The starting design was an antibody Fv directed against a bacterial TIGR04540 family protein, and it sat on a mostly helical patch of that target. All structures and binding outcomes described here were computed, and none was measured.

Target sequence: MNILKNPTTVKLLAAQLILACDAYISMKISEKQFKDLIFHYASYHGTKLFSHNGINPTVINRIGKKRLELVNIMLQGFQYKL

Starting design: VH: QVQLQESGPGLVKPSETLSLTCTVSGFSITSSPWHWVRQAPGKGLEWLGVIFSSGFPFYNTPFTSRLTISVDTSKNQFSLKLSSVTAADTAVYYCARATPGYFNHWGQGTLVTVSS VL: EIVLTQSPDFQSVTPKEKVTITCRASQSVDSKLHWYQQKPDQSPKLLIKHASELESGIPSRFSGSGSGTDFTLTINSLEAEDAATYYCQQAESPQITFGQGTKLEIK

Modelled complex:
Amino acid sequence: MNILKNPTTVKLLAAQLILACDAYISMKISEKQFKDLIFHYASYHGTKLFSHNGINPTVINRIGKKRLELVNIMLQGFQYKL
Amino acid sequence: QVQLQESGPGLVKPSETLSLTCTVSGFSITSSPWHWVRQAPGKGLEWLGVIFSSGFPFYNTPFTSRLTISVDTSKNQFSLKLSSVTAADTAVYYCARATPGYFNHWGQGTLVTVSS
Amino acid sequence: EIVLTQSPDFQSVTPKEKVTITCRASQSVDSKLHWYQQKPDQSPKLLIKHASELESGIPSRFSGSGSGTDFTLTINSLEAEDAATYYCQQAESPQITFGQGTKLEIK
Repeated sequence: MNILKNPTTVKLLAAQLILACDAYISMKISEKQFKDLIFHYASYHGTKLFSHNGINPTVINRIGKKRLELVNIMLQGFQYKL
Repeated sequence: QVQLQESGPGLVKPSETLSLTCTVSGFSITSSPWHWVRQAPGKGLEWLGVIFSSGFPFYNTPFTSRLTISVDTSKNQFSLKLSSVTAADTAVYYCARATPGYFNHWGQGTLVTVSS
Repeated sequence: EIVLTQSPDFQSVTPKEKVTITCRASQSVDSKLHWYQQKPDQSPKLLIKHASELESGIPSRFSGSGSGTDFTLTINSLEAEDAATYYCQQAESPQITFGQGTKLEIK
């Protein structure tokens, strides 16, 4: 599984979210692995993942509605610490 | 030992909603993804969708507008609803457990006939 | 969508003979291909997982091989009880698909 942990652009982050979501759905990664990765993106790449009041619209457009639903489910319990 | 049992009406009228429940014993519903698979008489197996322990459902593309899979953790059950059925939806419906990616536990299957 | 095409669709075979069933994927599924046996009026039963791993409790006369796009299920020394329909299944894609099935009958 070749998922970048520290994507440098919004486009690259969205590409990693697609790979991670699809890996979870195909049961190639565990729910713990997936949630840890999403929390990592939220913690260390929040400026790319989020916009003013939610998930960055550029990310939403690139990953689509079903993957957005999954990302939001995984973000349950995330506390923004910065 | 994991056991799965499908239940629900065996006859559904065209245009109505097919509704089935799978009762799981020997395993917690929250510990695994759960699937629905069907088989039209004399035909092959067709995967319908999955619900993950996270509550996320994922459906086979042709069914995305008609299919709902949900879980009831208090009853250790998961359910299928398929709306706007036609004769093409007549099949044996199986619930199944897949981990990782192969189906190692299956229910008995229940025949649902769509007829007037 | 990954299409799995099995061959043959149907085969009538004599007990004790070797039987080979193939499954071809429209694109690579690596080793994420699984084989099932289904007898009339029964649920499918897992035989082989991950292309070549025999499921616990399955007779050693069953074996699987292949990777990528071309896969084979082999039954060495067929038994009468092996009369059934056999399916391959992939989970490399999130959209799980099955082959169309191969029906074996015993002469």

Residues are numbered sequentially along each chain, not by an antibody scheme. CDR-H2 supplied most of the interface. Heavy-chain F52 lay against target Y24 and I25, heavy-chain F56 nestled among target I25, K66, E69, L70 and I73, and heavy-chain F58 also met I25. Heavy-chain S53 hydrogen-bonded to target E31, while heavy-chain S54 made a hydrogen bond to target Y24 and a backbone hydrogen bond to E31. In CDR-H1, heavy-chain P33 rested on target M27. Light-chain P94 touched target I25, light-chain K32 lay alongside target K28, and light-chain E92 held that lysine through a salt bridge and a backbone hydrogen bond.

The first mutant, heavy-chain S54→F, was predicted to destabilize the complex relative to the starting design. The serine had bonded to target Y24 and E31, whereas the mutant could not be placed reliably on the target. Phenylalanine has no hydroxyl and needs much more room, so it probably fitted this polar spot poorly.

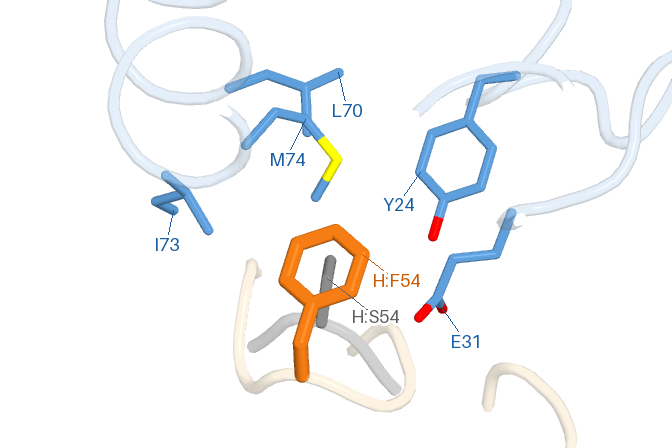
Heavy-chain S54→F near target Y24, E31, L70, I73 and M74, with the old side chain in gray, the new one in orange and target residues in blue. Each close-up shows one of several predicted models, with close polar atoms joined by dashes; some don't hold up in repeat predictions, and the text doesn't count them.

Heavy-chain F52→W was also predicted to destabilize the complex. Phenylalanine had covered target Y24 and I25, and no dependable binding geometry emerged with tryptophan. Both side chains are aromatic, which suggested that the size and shape of the ring mattered.

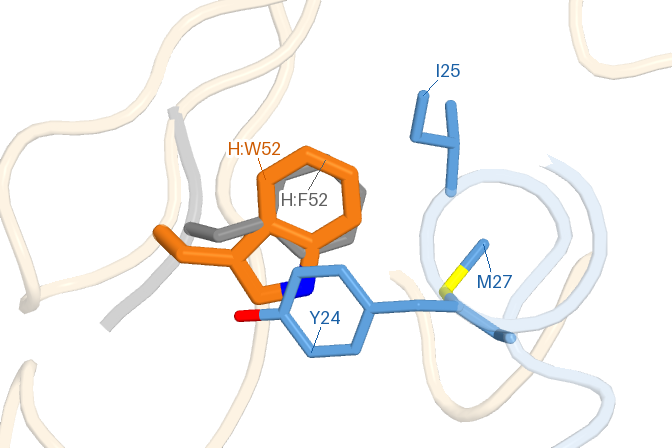
Heavy-chain F52→W, laid onto the earlier design's pose, with target Y24, I25 and M27.

With heavy-chain S54→M, the prediction was again a less stable complex. The mutant's position was uncertain, leaving no clear substitute for the serine's bonds to target Y24 and E31. Flexible methionine shares with rigid phenylalanine both added bulk and the lack of a hydroxyl, and either could have been responsible.

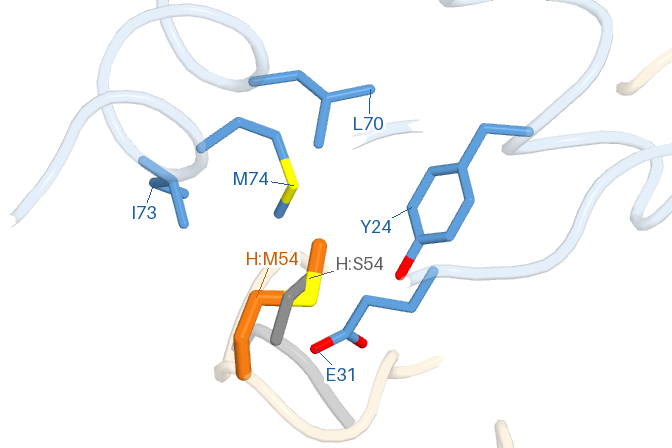
Heavy-chain S54→M among target Y24, E31, L70, I73 and M74.

The double replacement heavy-chain P33→V/F58→V was predicted to destabilize the complex. The proline had touched target M27 and the phenylalanine target I25, but the valines' contacts could not be established. Valine is hydrophobic, yet it lacks both proline's backbone constraint and phenylalanine's reach. Because the replacements came together, neither could be blamed alone.

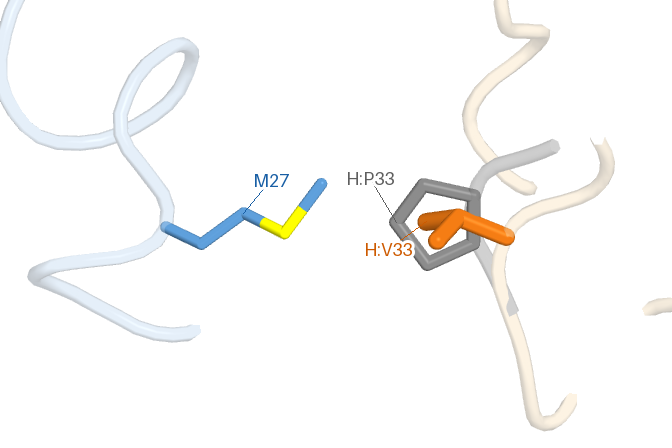
Heavy-chain P33→V beside target M27.

Light-chain E92→F/P94→N lowered the predicted stability of the complex. The original residues had engaged target K28 and I25, respectively, and the mutant had no trustworthy orientation. Phenylalanine cannot form a salt bridge, and polar asparagine is an unlikely partner for isoleucine, so either replacement might have contributed.

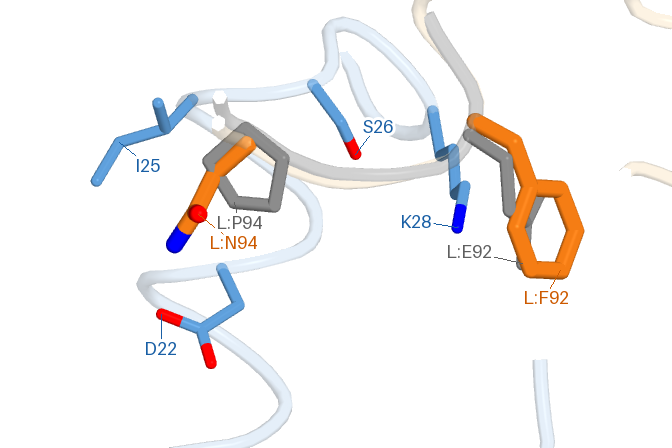
Light-chain E92→F/P94→N with target D22, I25, S26 and K28.

Destabilization was likewise predicted for heavy-chain F52→L. Where the ring had lain against target Y24 and I25, leucine gave no reliable arrangement. Since both a larger aromatic and a smaller aliphatic side chain had lost ground, this surface appeared to prefer a flat ring of phenylalanine's size.

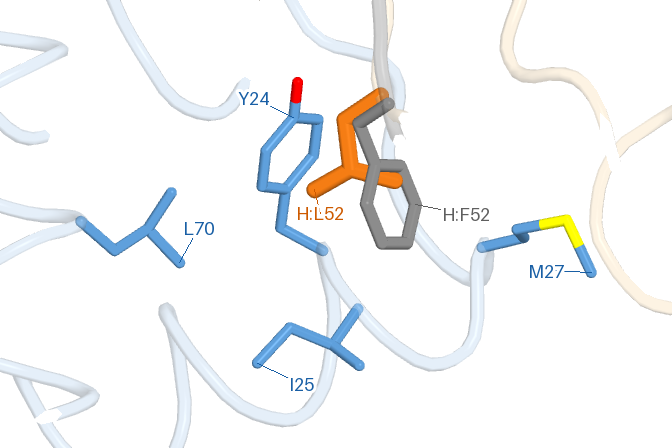
Heavy-chain F52→L with target Y24, I25, M27 and L70.

Light-chain P94→L was predicted to destabilize the complex. Proline had made a compact contact with target I25, and the leucine mutant's placement was too doubtful to interpret. Leucine ordinarily pairs well with isoleucine, so its greater length may have been the difficulty.

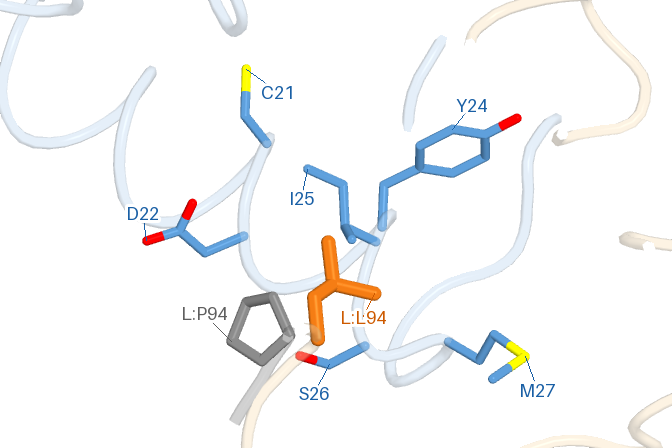
Light-chain P94→L, laid onto the earlier design's pose, with target C21, D22, Y24, I25, S26 and M27.

Light-chain E92→H left the predicted stability essentially unchanged and was not carried forward. Histidine gave up the salt bridge to target K28 but kept the backbone hydrogen bond, adding a hydrogen bond to K28 and a backbone hydrogen bond to target S26. Elsewhere, heavy-chain P33 lost contact with target M27. The gains and losses may have cancelled, suggesting that a negative charge was dispensable here.

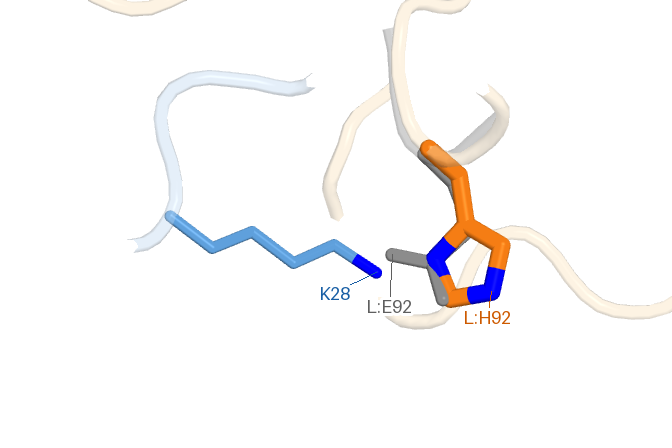
Light-chain E92→H beside target K28.

For light-chain E92→Y, the complex was predicted to be destabilized, and the starting design remained the running best. Tyrosine removed the charge that had paired with target K28. The mutant could not be positioned with confidence, so the contacts did not explain why it fared worse than histidine.

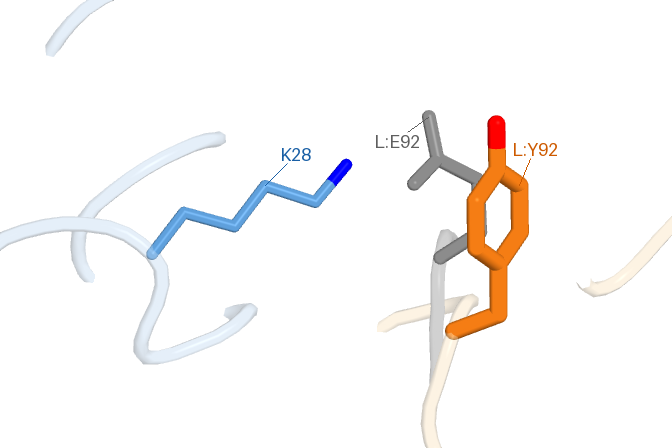
Light-chain E92→Y beside target K28.

Light-chain P94→T was predicted to stabilize the complex and became the running best. Threonine preserved the contact with target I25 and also reached target D22, while heavy-chain P57 gained a backbone hydrogen bond to target K66. Shorter than leucine and bearing both a methyl and a hydroxyl, threonine plausibly suited a boundary between hydrophobic and acidic residues. The new bond on the other chain hinted that the whole Fv had settled a little differently.

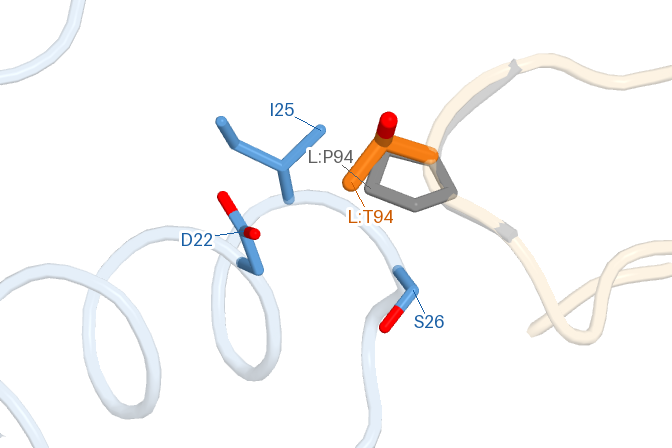
Light-chain P94→T with target D22, I25 and S26.

On that background, heavy-chain G101→M was predicted to destabilize the complex severely. This CDR-H3 glycine had only grazed target M27, and with methionine no credible binding mode was found. Glycine fits tight spaces and allows unusual backbone angles, so a long side chain may have crowded the interface or distorted the loop. A residue with little contact can still be hard to replace.

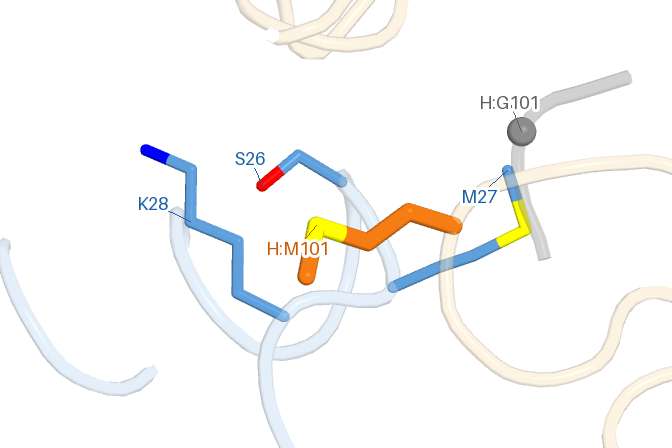
Heavy-chain G101→M with target S26, M27 and K28.

Heavy-chain F52→G/S53→K gave a complex predicted to be less stable than that of the running best. There, the phenylalanine had contacted target Y24, I25 and M27, and the serine had bonded to target E31. The mutant adopted a different pose, in which glycine made no consistent contact and lysine merely brushed target L82. A lysine might have been expected to pair with E31, but losing the ring and the hydroxyl together probably removed too much of what anchored CDR-H2.

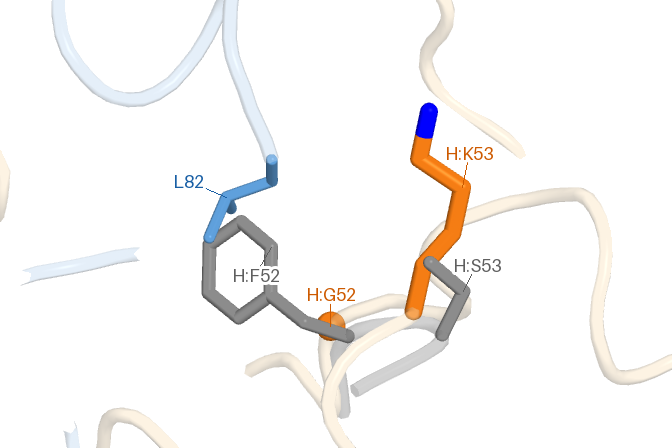
Heavy-chain F52→G/S53→K near target L82, with the old binder laid onto the new pose.

Heavy-chain F58→Y/light-chain E92→Y was predicted to stabilize the complex, and both replacements joined light-chain T94 in the running best. Heavy-chain Y58 lay against target I25 and K66, as the phenylalanine had in the preceding best design, and its hydroxyl may have suited the polar surroundings of that lysine. Light-chain Y92 kept the backbone hydrogen bond to target K28 and exchanged the salt bridge for packing, for which lysine's long aliphatic stem offers a good surface. The same light-chain replacement had been unfavorable alone in the starting design, so its effect may have depended on its companions, or heavy-chain Y58 may have outweighed a cost. Neither tyrosine could be given the credit by itself.

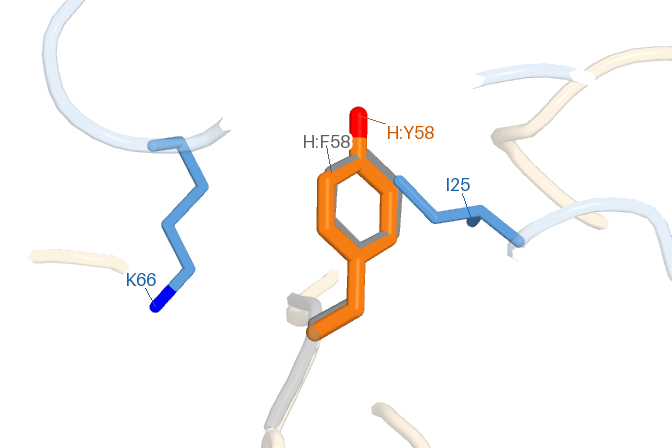
Heavy-chain F58→Y with target I25 and K66.

Heavy-chain A98→D/light-chain Y92→K was predicted to destabilize the complex greatly. The alanine had lightly touched target M27 and the tyrosine had lain along target K28, but the mutant's geometry was unresolved. An acid beside hydrophobic methionine could be costly to bury, and a lysine facing another lysine could be repelled. The two possible penalties could not be separated.

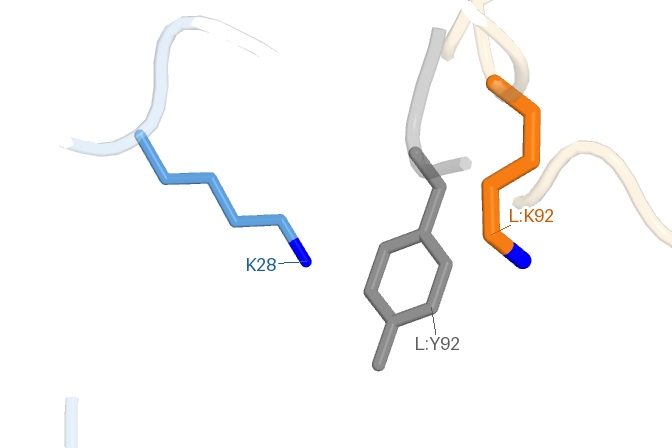
Light-chain Y92→K beside target K28.

Heavy-chain A98→T was predicted to stabilize the complex and was kept. Alanine had scarcely reached target M27, whereas threonine packed against it. This replacement was made alone, so the gain belonged to it, most likely because a slightly larger, uncharged side chain filled space beside the methionine.

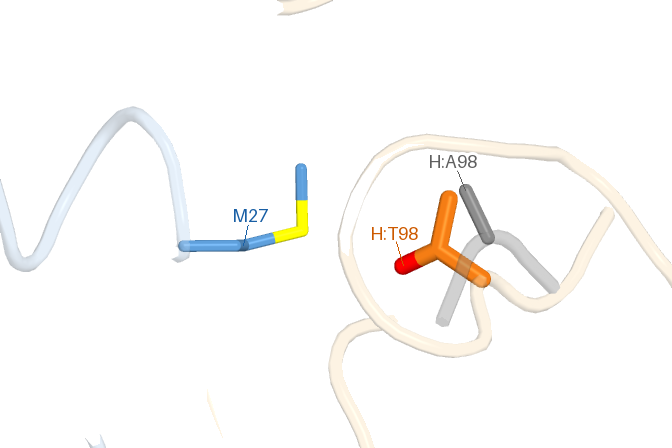
Heavy-chain A98→T beside target M27.

The overall best design thus carried heavy-chain F58→Y/A98→T and light-chain E92→Y/P94→T. Its interface was modelled with confidence, and its complex was predicted to be far more stable than the starting one.

Final design: VH: QVQLQESGPGLVKPSETLSLTCTVSGFSITSSPWHWVRQAPGKGLEWLGVIFSSGFPYYNTPFTSRLTISVDTSKNQFSLKLSSVTAADTAVYYCARTTPGYFNHWGQGTLVTVSS VL: EIVLTQSPDFQSVTPKEKVTITCRASQSVDSKLHWYQQKPDQSPKLLIKHASELESGIPSRFSGSGSGTDFTLTINSLEAEDAATYYCQQAYSTQITFGQGTKLEIK

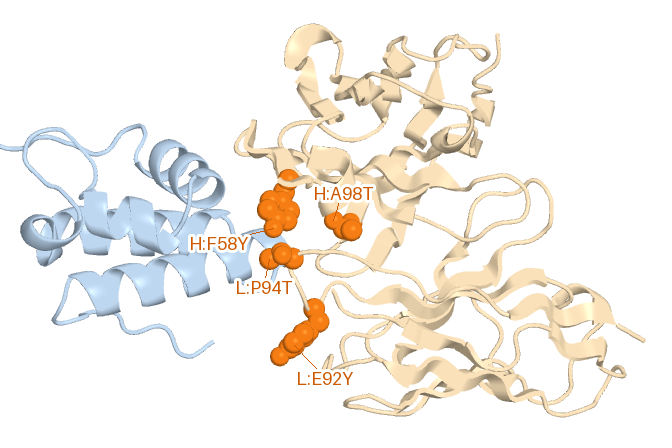
The whole final complex, with the target in pale blue, the binder in pale orange and the side chains that differ from the start as orange spheres.

Overall, the predictions favored a binder that surrounded target I25 with the aromatic rings of heavy-chain F52, F56 and Y58, while the small hydroxyl-bearing heavy-chain S53 and S54 served target E31 and Y24. Heavy-chain F56 was never varied, so its importance was inferred from its broad contact alone. Threonine was preferred at heavy-chain 98, against target M27, and at light-chain 94, against target D22 and I25, where it came with a backbone hydrogen bond from heavy-chain P57 to target K66. At light-chain 92, glutamate, histidine and tyrosine could each keep a backbone hydrogen bond to target K28, although tyrosine was favored only in the company of heavy-chain Y58 and light-chain T94. The predictions argued against exchanging heavy-chain F52, against bulky side chains at heavy-chain 54 and 101 or light-chain 94, and against combining an acid near target M27 with a positive charge facing target K28.